Nanobody substitutions against a bacterial PIN domain-containing protein

The target is a PIN domain-containing protein from bacteria.

Target sequence: MTDFKRVFVDTSPIIYYLENSALYRDKIKHFFEMCLDNNIEIVTSTITVEEYLVFPYASGRMEFADNFKRFIAYMNIQVIEIDCEIAEQAAKIRGKFKHFKAMDSLQIAAAKVSKCDMFFTNDKQLKQEKELPCMTMDDL

Starting nanobody: EVQLVESGGGQVETGGSLRLSCQASGSTSDIYAMAWFRQRPGKEREFVATIFAYSGSTTYGSSVKGRFTISRDNAKSTVYLQMNSLKPEDTAVYYCYAYEIGDQSWGQGTQVTVSS

In silico complex, binder last:
Amino acid sequence: MTDFKRVFVDTSPIIYYLENSALYRDKIKHFFEMCLDNNIEIVTSTITVEEYLVFPYASGRMEFADNFKRFIAYMNIQVIEIDCEIAEQAAKIRGKFKHFKAMDSLQIAAAKVSKCDMFFTNDKQLKQEKELPCMTMDDL
Amino acid sequence: EVQLVESGGGQVETGGSLRLSCQASGSTSDIYAMAWFRQRPGKEREFVATIFAYSGSTTYGSSVKGRFTISRDNAKSTVYLQMNSLKPEDTAVYYCYAYEIGDQSWGQGTQVTVSS
Repeated sequence: MTDFKRVFVDTSPIIYYLENSALYRDKIKHFFEMCLDNNIEIVTSTITVEEYLVFPYASGRMEFADNFKRFIAYMNIQVIEIDCEIAEQAAKIRGKFKHFKAMDSLQIAAAKVSKCDMFFTNDKQLKQEKELPCMTMDDL
Repeated sequence: EVQLVESGGGQVETGGSLRLSCQASGSTSDIYAMAWFRQRPGKEREFVATIFAYSGSTTYGSSVKGRFTISRDNAKSTVYLQMNSLKPEDTAVYYCYAYEIGDQSWGQGTQVTVSS
């Protein structure tokens, strides 16, 4: 049984799952199933929506956009909007961790403001933010 | 950030072949799709082919399907476009494109000219 009840999922685990990565797909599938089975809330933000959808729109491959939207709905993933409170928290994070990109700081801020107790990403540099536990796909 | 450098363009006769290369450098671990686009004279940039980084799936624009093949060499961080059975209407500037999470990158383009 895991200790977290509300996990924020960054864009990369969703891509690896939906793109059918041979290395990670089954591990990520098991993680999402474990969350559903144990009533762990799965959260992401509108940044994930933007980041995933850029390529479908650039390439005209709208079946990928539809599949993403169905996945969000099927897994009952809560999508957090980025507001001023999240933006200010992101500025504090980015001011502290000068190697963090703006979008990464906003994702972490969204997770913190929405009271997530785990952050799931594939970027190991984000483990430097210690106030929010961070897991990567290697931890699965 | 990812930088893309295309090579392999040039002049070829109708029916000929060329192989374009696009070498990616910088932080490439977050790239989820690489693609080729082209811009024919007087036309908008159009989709040619895509390869997804994790699945290896490929898709093609209808005008090139069956004649062009996109492939990759992960050890060299390089994506290729093998262009066979070239036609004059394939004359264009070919652009490499990479989408990484949080960013997208375009190459400077390489000219392909197919003569009659």

All structures and binding effects described here are computed predictions, not measurements.

Round 1 makes two substitutions in the binder's CDR3, Y99F and I101N, and predicted binding is essentially unchanged. Without its hydroxyl, F99 loses a hydrogen bond to the backbone of target E51 but still lies against target V54 and F55. Binder I101 nestles among target T11, S12, I15 and E51, whereas the polar N101 only grazes E51. Binder Y97 gains contact with target A58, which may partly offset these losses. The starting design remains the baseline.

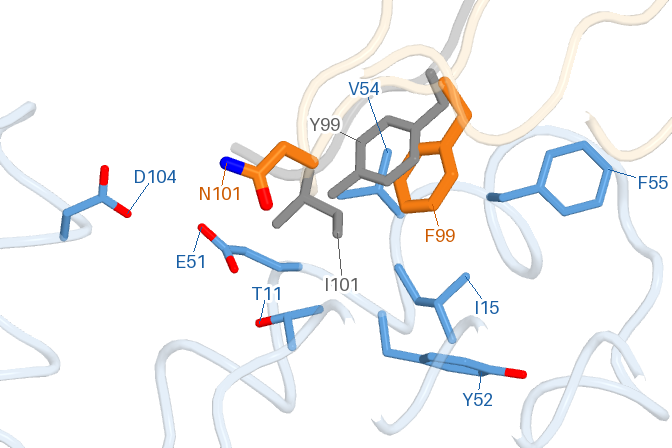
Y99F and I101N near target I15, E51, V54 and F55, with old side chains gray, new ones orange and target residues blue. Throughout, dashed lines are the polar contacts of just the one model drawn; the text goes by what most predictions agree on, which may be fewer bonds.

Round 2 tries Y54W in CDR2 with Y97K in CDR3, and the modelled interaction gets much weaker. In the baseline, binder Y54 hydrogen-bonds to target Y16 and rests against Y16 and S21, while binder Y97 touches target F55. The variant cannot be placed reliably on the target, so any explanation is an inference from the old contacts. Tryptophan lacks the tyrosine hydroxyl, and lysine would bring a charge to a nonpolar contact.

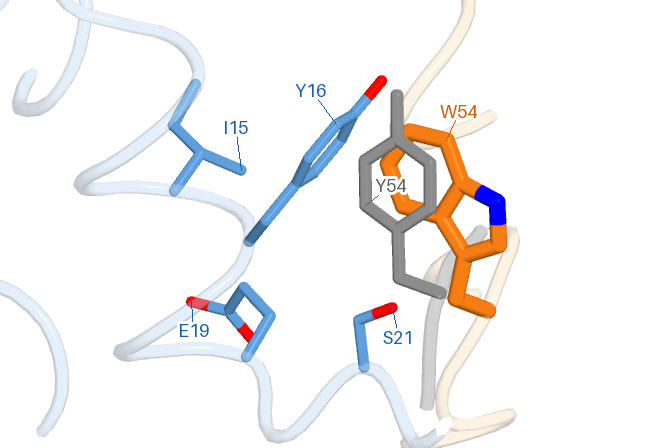
Y54W beside target Y16, E19 and S21.

In round 3, the CDR2 pair Y54F and S55N is predicted to bind worse. Phenylalanine keeps the ring but has no hydroxyl to offer target Y16, and asparagine enlarges a serine that only brushes target E19 and N20. Losing the hydrogen bond is a plausible cause, but the new pose is uncertain and either substitution could be responsible.

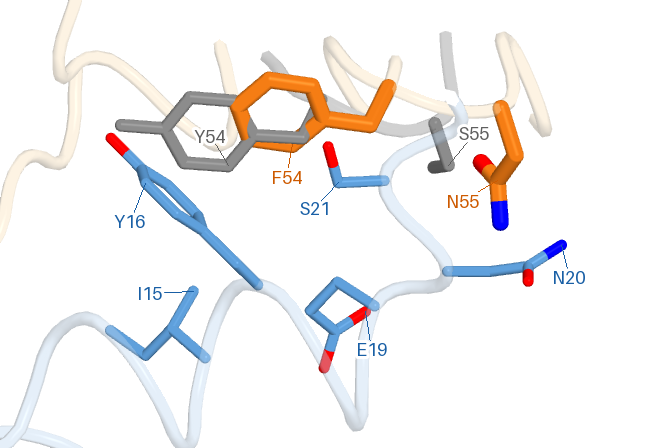
Y54F and S55N with target Y16, E19, N20 and S21.

Round 4 combines A33F in CDR1 with S55H, and predicted binding is reduced. The small binder A33 sits directly against target F55, and binder S55 lies at the rim near target E19. Both receive rings, so crowding is possible, although there is no dependable structure to confirm it.

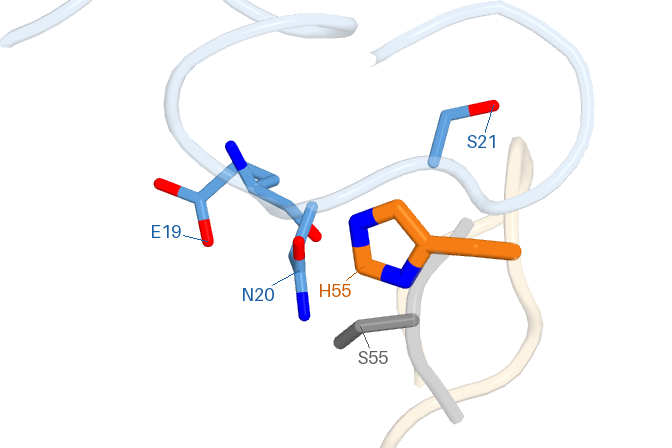
S55H near target E19, N20 and S21.

Round 5, Y32Q in CDR1 with F52V in CDR2, is disfavored by the calculation. Binder Y32 touches target I15 and F55 and hydrogen-bonds to the backbone of target Y52. Binder F52 meets target E19, F55 and F64. The new contacts are unresolved, but flexible, polar glutamine and short valine probably cover this largely hydrophobic surface less well than the rings do.

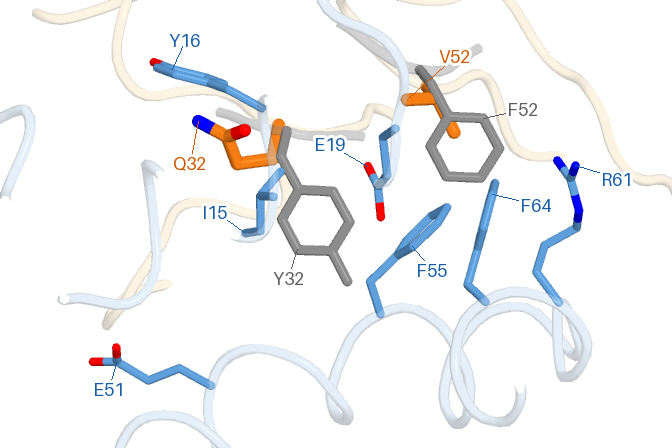
Y32Q and F52V among target I15, E19, F55 and F64.

With Y54N and the CDR3 substitution G102L, round 6 comes out far behind in the prediction. Asparagine can form hydrogen bonds but lacks the reach and flat surface that tyrosine presents to target Y16. Binder G102 just skims target E51, and leucine there might crowd the site or restrict the loop's backbone. The variant has no trustworthy pose to separate these ideas.

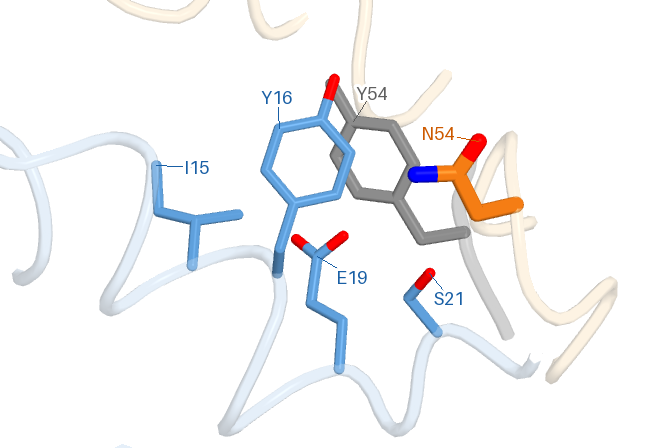
Y54N next to target Y16 and S21.

Round 7 introduces Y97I and I101L, and predicted binding is greatly reduced. The first removes an aromatic neighbor of target F55. The second keeps the size of the side chain facing target T11, S12, I15 and E51 but moves its branch point. The complex is poorly defined, though the result suggests that hydrophobicity alone is insufficient at one or both positions.

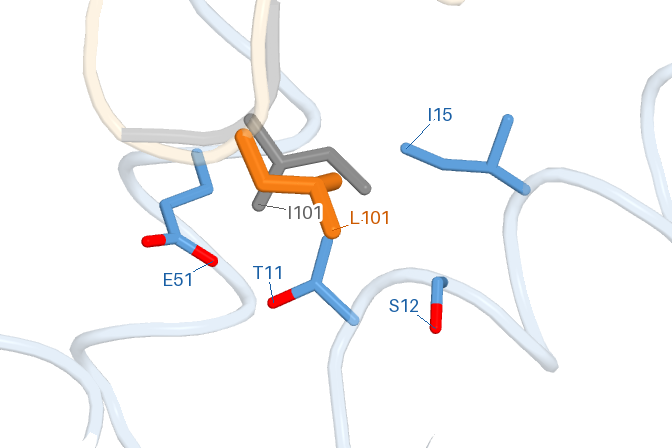
I101L with target T11, S12, I15 and E51.

Round 8 pairs F52Y with G102V and is predicted to bind much worse. The added hydroxyl would need room and a polar partner where binder F52 meets target F55 and F64. Valine, like leucine earlier, takes away the backbone freedom of binder G102. Either could be costly, and the calculation settles on no clear arrangement.

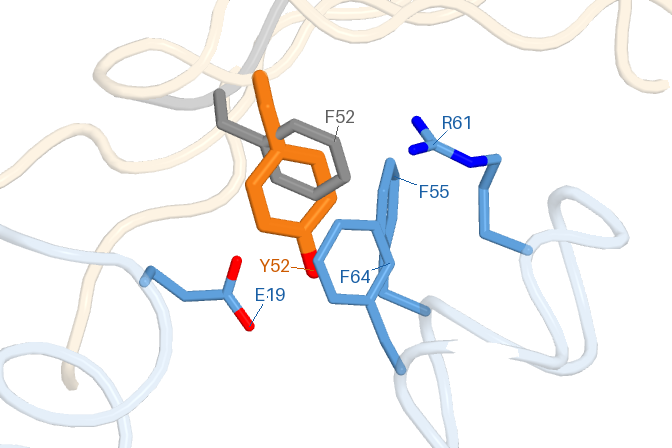
F52Y near target E19, F55, R61 and F64.

In round 9, S55K and Y99L make the modelled interaction far weaker. Leucine removes both the hydroxyl that bonds to the backbone of target E51 and the ring lying on target V54 and F55. Since phenylalanine is tolerated in round 1, the ring may be the more important part. Lysine could in principle pair with target E19, but no reliable pose shows this, and it may share the blame.

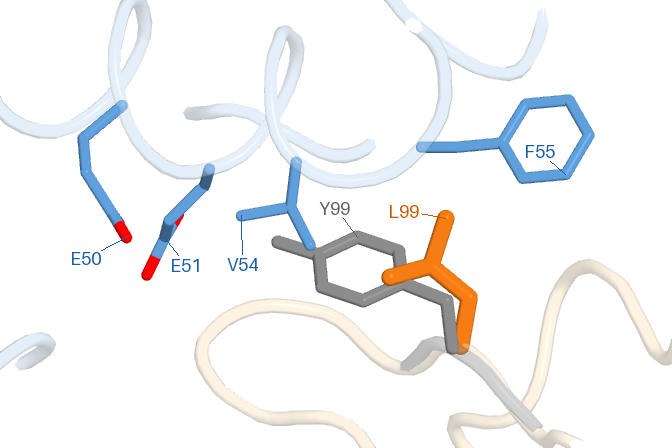
Y99L beside target E51, V54 and F55.

Round 10 tests F52D with Y99F, and the pair comes out behind in the prediction. Aspartate would place a negative charge by the rings of target F55 and F64 and near the acidic E19. The new geometry is uncertain, but the earlier tolerance of Y99F, albeit with a different partner, makes F52D the likelier cause.

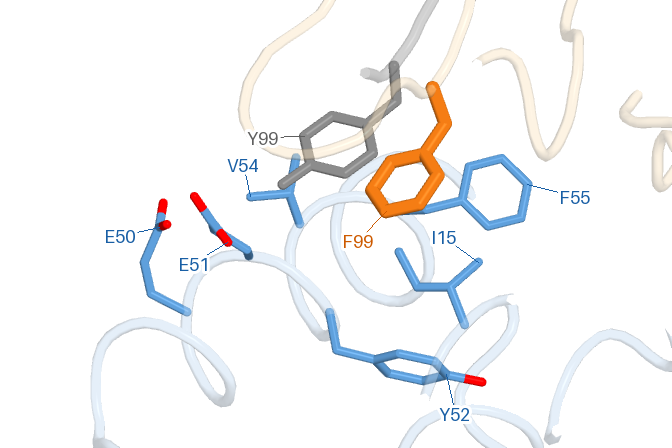
Y99F with target E51, V54 and F55.

Y32L and I101V, in round 11, reduce predicted binding. Both original side chains touch target I15, and both replacements are smaller. Leucine also cannot reproduce the tyrosine's hydrogen bond to the backbone of target Y52. Looser packing is a reasonable guess, as the variant has no well-defined placement.

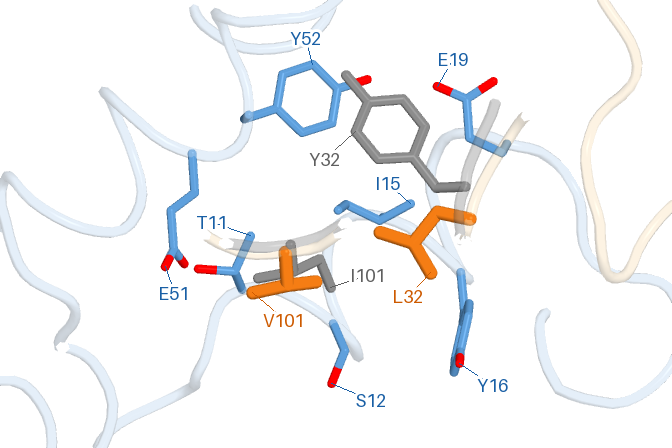
I101V and Y32L around target T11, I15, E51 and Y52.

Round 12 makes T50I and S55R in CDR2, which the calculation strongly disfavors. Binder T50 sits against target F55, where the larger isoleucine may not fit. Any attraction between arginine and target E19 fails to rescue the pair, whose contacts cannot be assigned with confidence. The baseline is still the starting design.

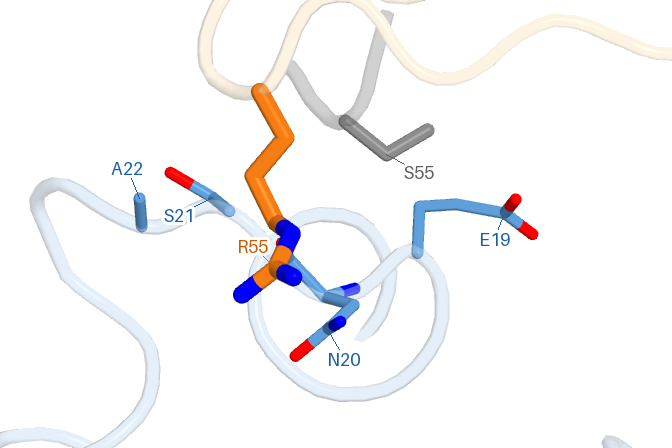
S55R near target E19, N20 and S21.

Round 13 combines Y32W with D103E in CDR3, and predicted binding is improved. Binder W32 keeps the contact with target I15 and now lies against target E19 and Y52, giving up the tyrosine's backbone hydrogen bond and its contact with target F55. The broader indole may span these helical residues better. Binder position 103 makes no lasting contact before or after, so W32 is the likelier contributor, though it is not tested alone. Both substitutions enter the baseline.

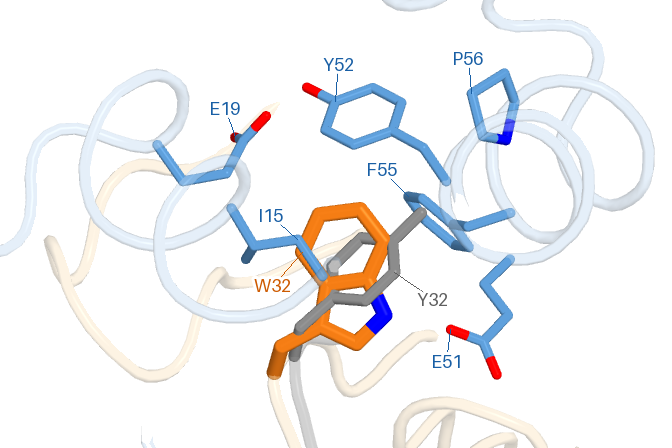
Y32W among target I15, E19, Y52 and F55.

In round 14, D30G in CDR1 and E100K in CDR3 make the modelled interaction stronger. Neither original residue holds a contact with the target, nor does G30, and binder K100 comes near target K101, a normally repulsive pairing. Elsewhere, binder A35 gains contact with target F55, and binder S55 forms a hydrogen bond to target E19. The benefit may be indirect, through a shifted pose or reduced negative charge, since contacts at the substituted sites do not explain it. Both are carried forward.

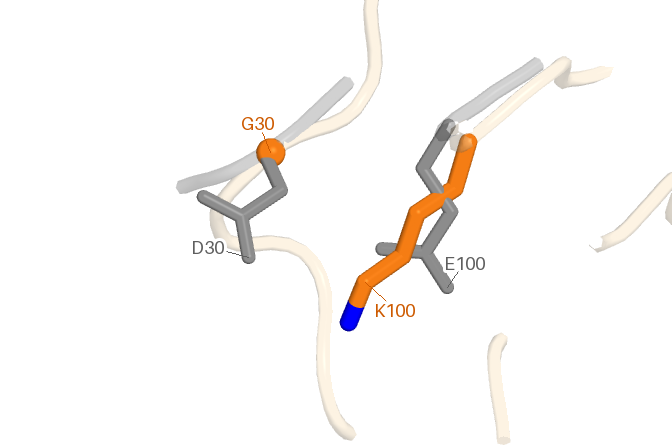
E100K and D30G, with no target residue near enough to be drawn.

Round 15 tries A33V and M34L in CDR1 and comes out ahead in the prediction. Binder V33 touches target F55 as alanine does, while position 34 stays out of steady contact. The binder's A35 contact and S55 hydrogen bond disappear, as does the close approach of its K100 to target K101. Valine may fill a space too small for the phenylalanine of round 4, but its effect cannot be separated from that of L34. This design becomes the baseline.

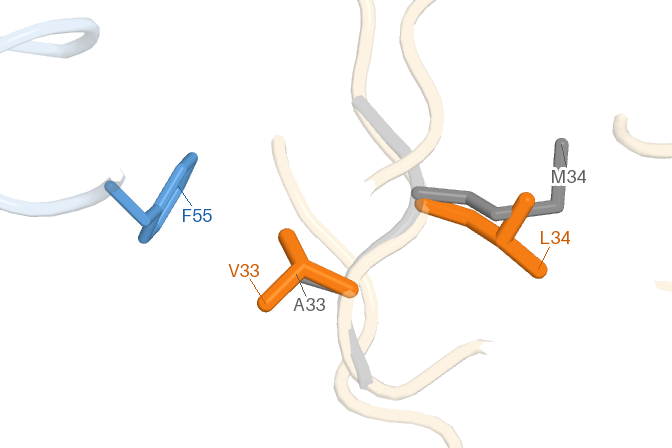
A33V and M34L shown with target F55.

Round 16, T50Y with Q104M in CDR3, is predicted to bind far worse. Binder Y50 reaches target F64 as well as F55, but M104 keeps only a trace of the glutamine's contact with target V54. The baseline's hydrogen bonds from binder W32 to target E19 and from binder T59 to target R61 are lost, along with T59's contact with target F64. The bulky ring may gain its contact by displacing its neighbors.

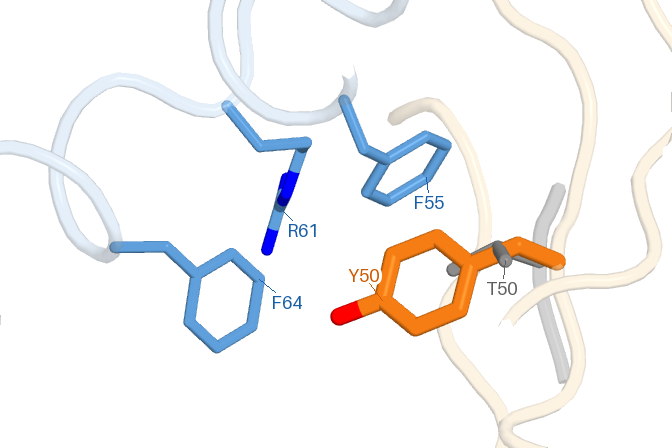
T50Y beside target F55, R61 and F64.

In round 17, T50L and Q104F sharply reduce predicted binding. Binder T50 and Q104 touch target F55 and V54 respectively, yet neither replacement maintains any target contact. Together with rounds 12 and 16, this suggests limited room at binder position 50, although each test includes another substitution.

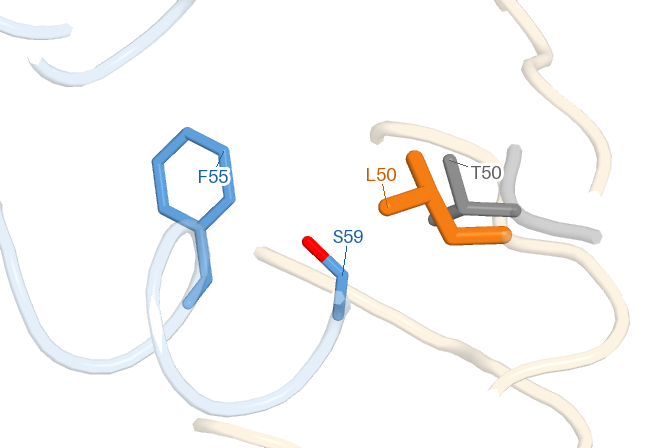
T50L near target F55 and S59.

Round 18 makes T28I and L34T in CDR1, leaving predicted binding about the same. Neither position engages the target steadily before or after. Binder Y54 gains packing and a backbone hydrogen bond with target E19, while the backbone of binder Y60 loses its bond to target R61, and these shifts may cancel. The baseline is kept.

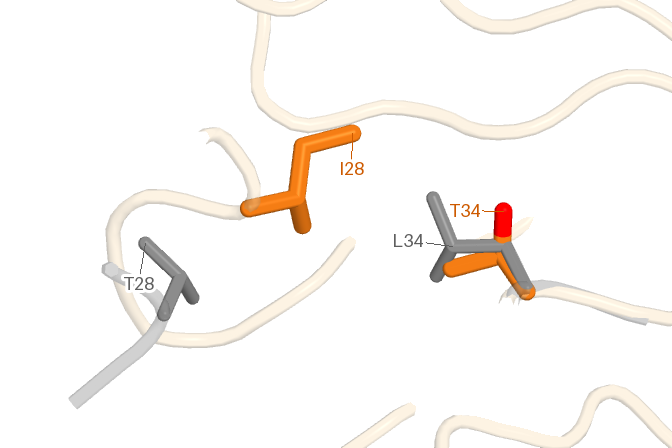
T28I and L34T, with the old binder laid onto the new pose and no target residue near enough to be drawn.

The best design overall is that of round 15. It carries D30G, Y32W, A33V, M34L, E100K and D103E, has a confidently modelled interface, and is predicted to bind far better than the start.

Final nanobody: EVQLVESGGGQVETGGSLRLSCQASGSTSGIWVLAWFRQRPGKEREFVATIFAYSGSTTYGSSVKGRFTISRDNAKSTVYLQMNSLKPEDTAVYYCYAYKIGEQSWGQGTQVTVSS

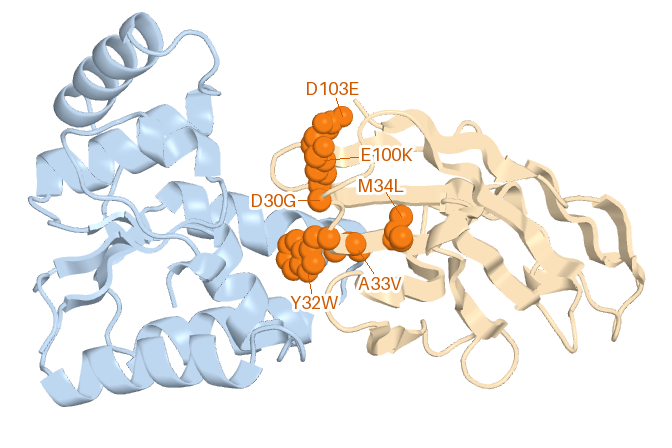
The whole final complex, with the target pale blue, the binder pale orange and side chains that differ from the start as orange spheres.

The predictions favor a binder that surrounds the helical F55 of the target with aromatic and compact side chains. The rings come from binder F52 and Y97 and from framework F37 and F47, and the compact groups from V33 and T50. Around target I15, the favored design has a broad aromatic at binder position 32, where tryptophan also hydrogen-bonds to target E19, along with tyrosine at 54 and isoleucine at 101. A ring at binder position 99 and glutamine at 104 cover target V54. Hydrogen bonds link binder Y99 to the backbone of target E51, and binder T59 and the Y60 backbone to R61 in a target loop.

Because every round changes a pair of residues, the cautions are inferences. The calculation disfavors designs that remove the rings at binder positions 32, 52, 54, 97 or 99, or that enlarge T50, S55 or G102. Even exchanges between aromatics at binder 52 and 54 appear only in designs predicted to bind worse. It favors keeping the aromatic core, with modest growth at binder positions 32 and 33 and, perhaps, less negative charge around the interface.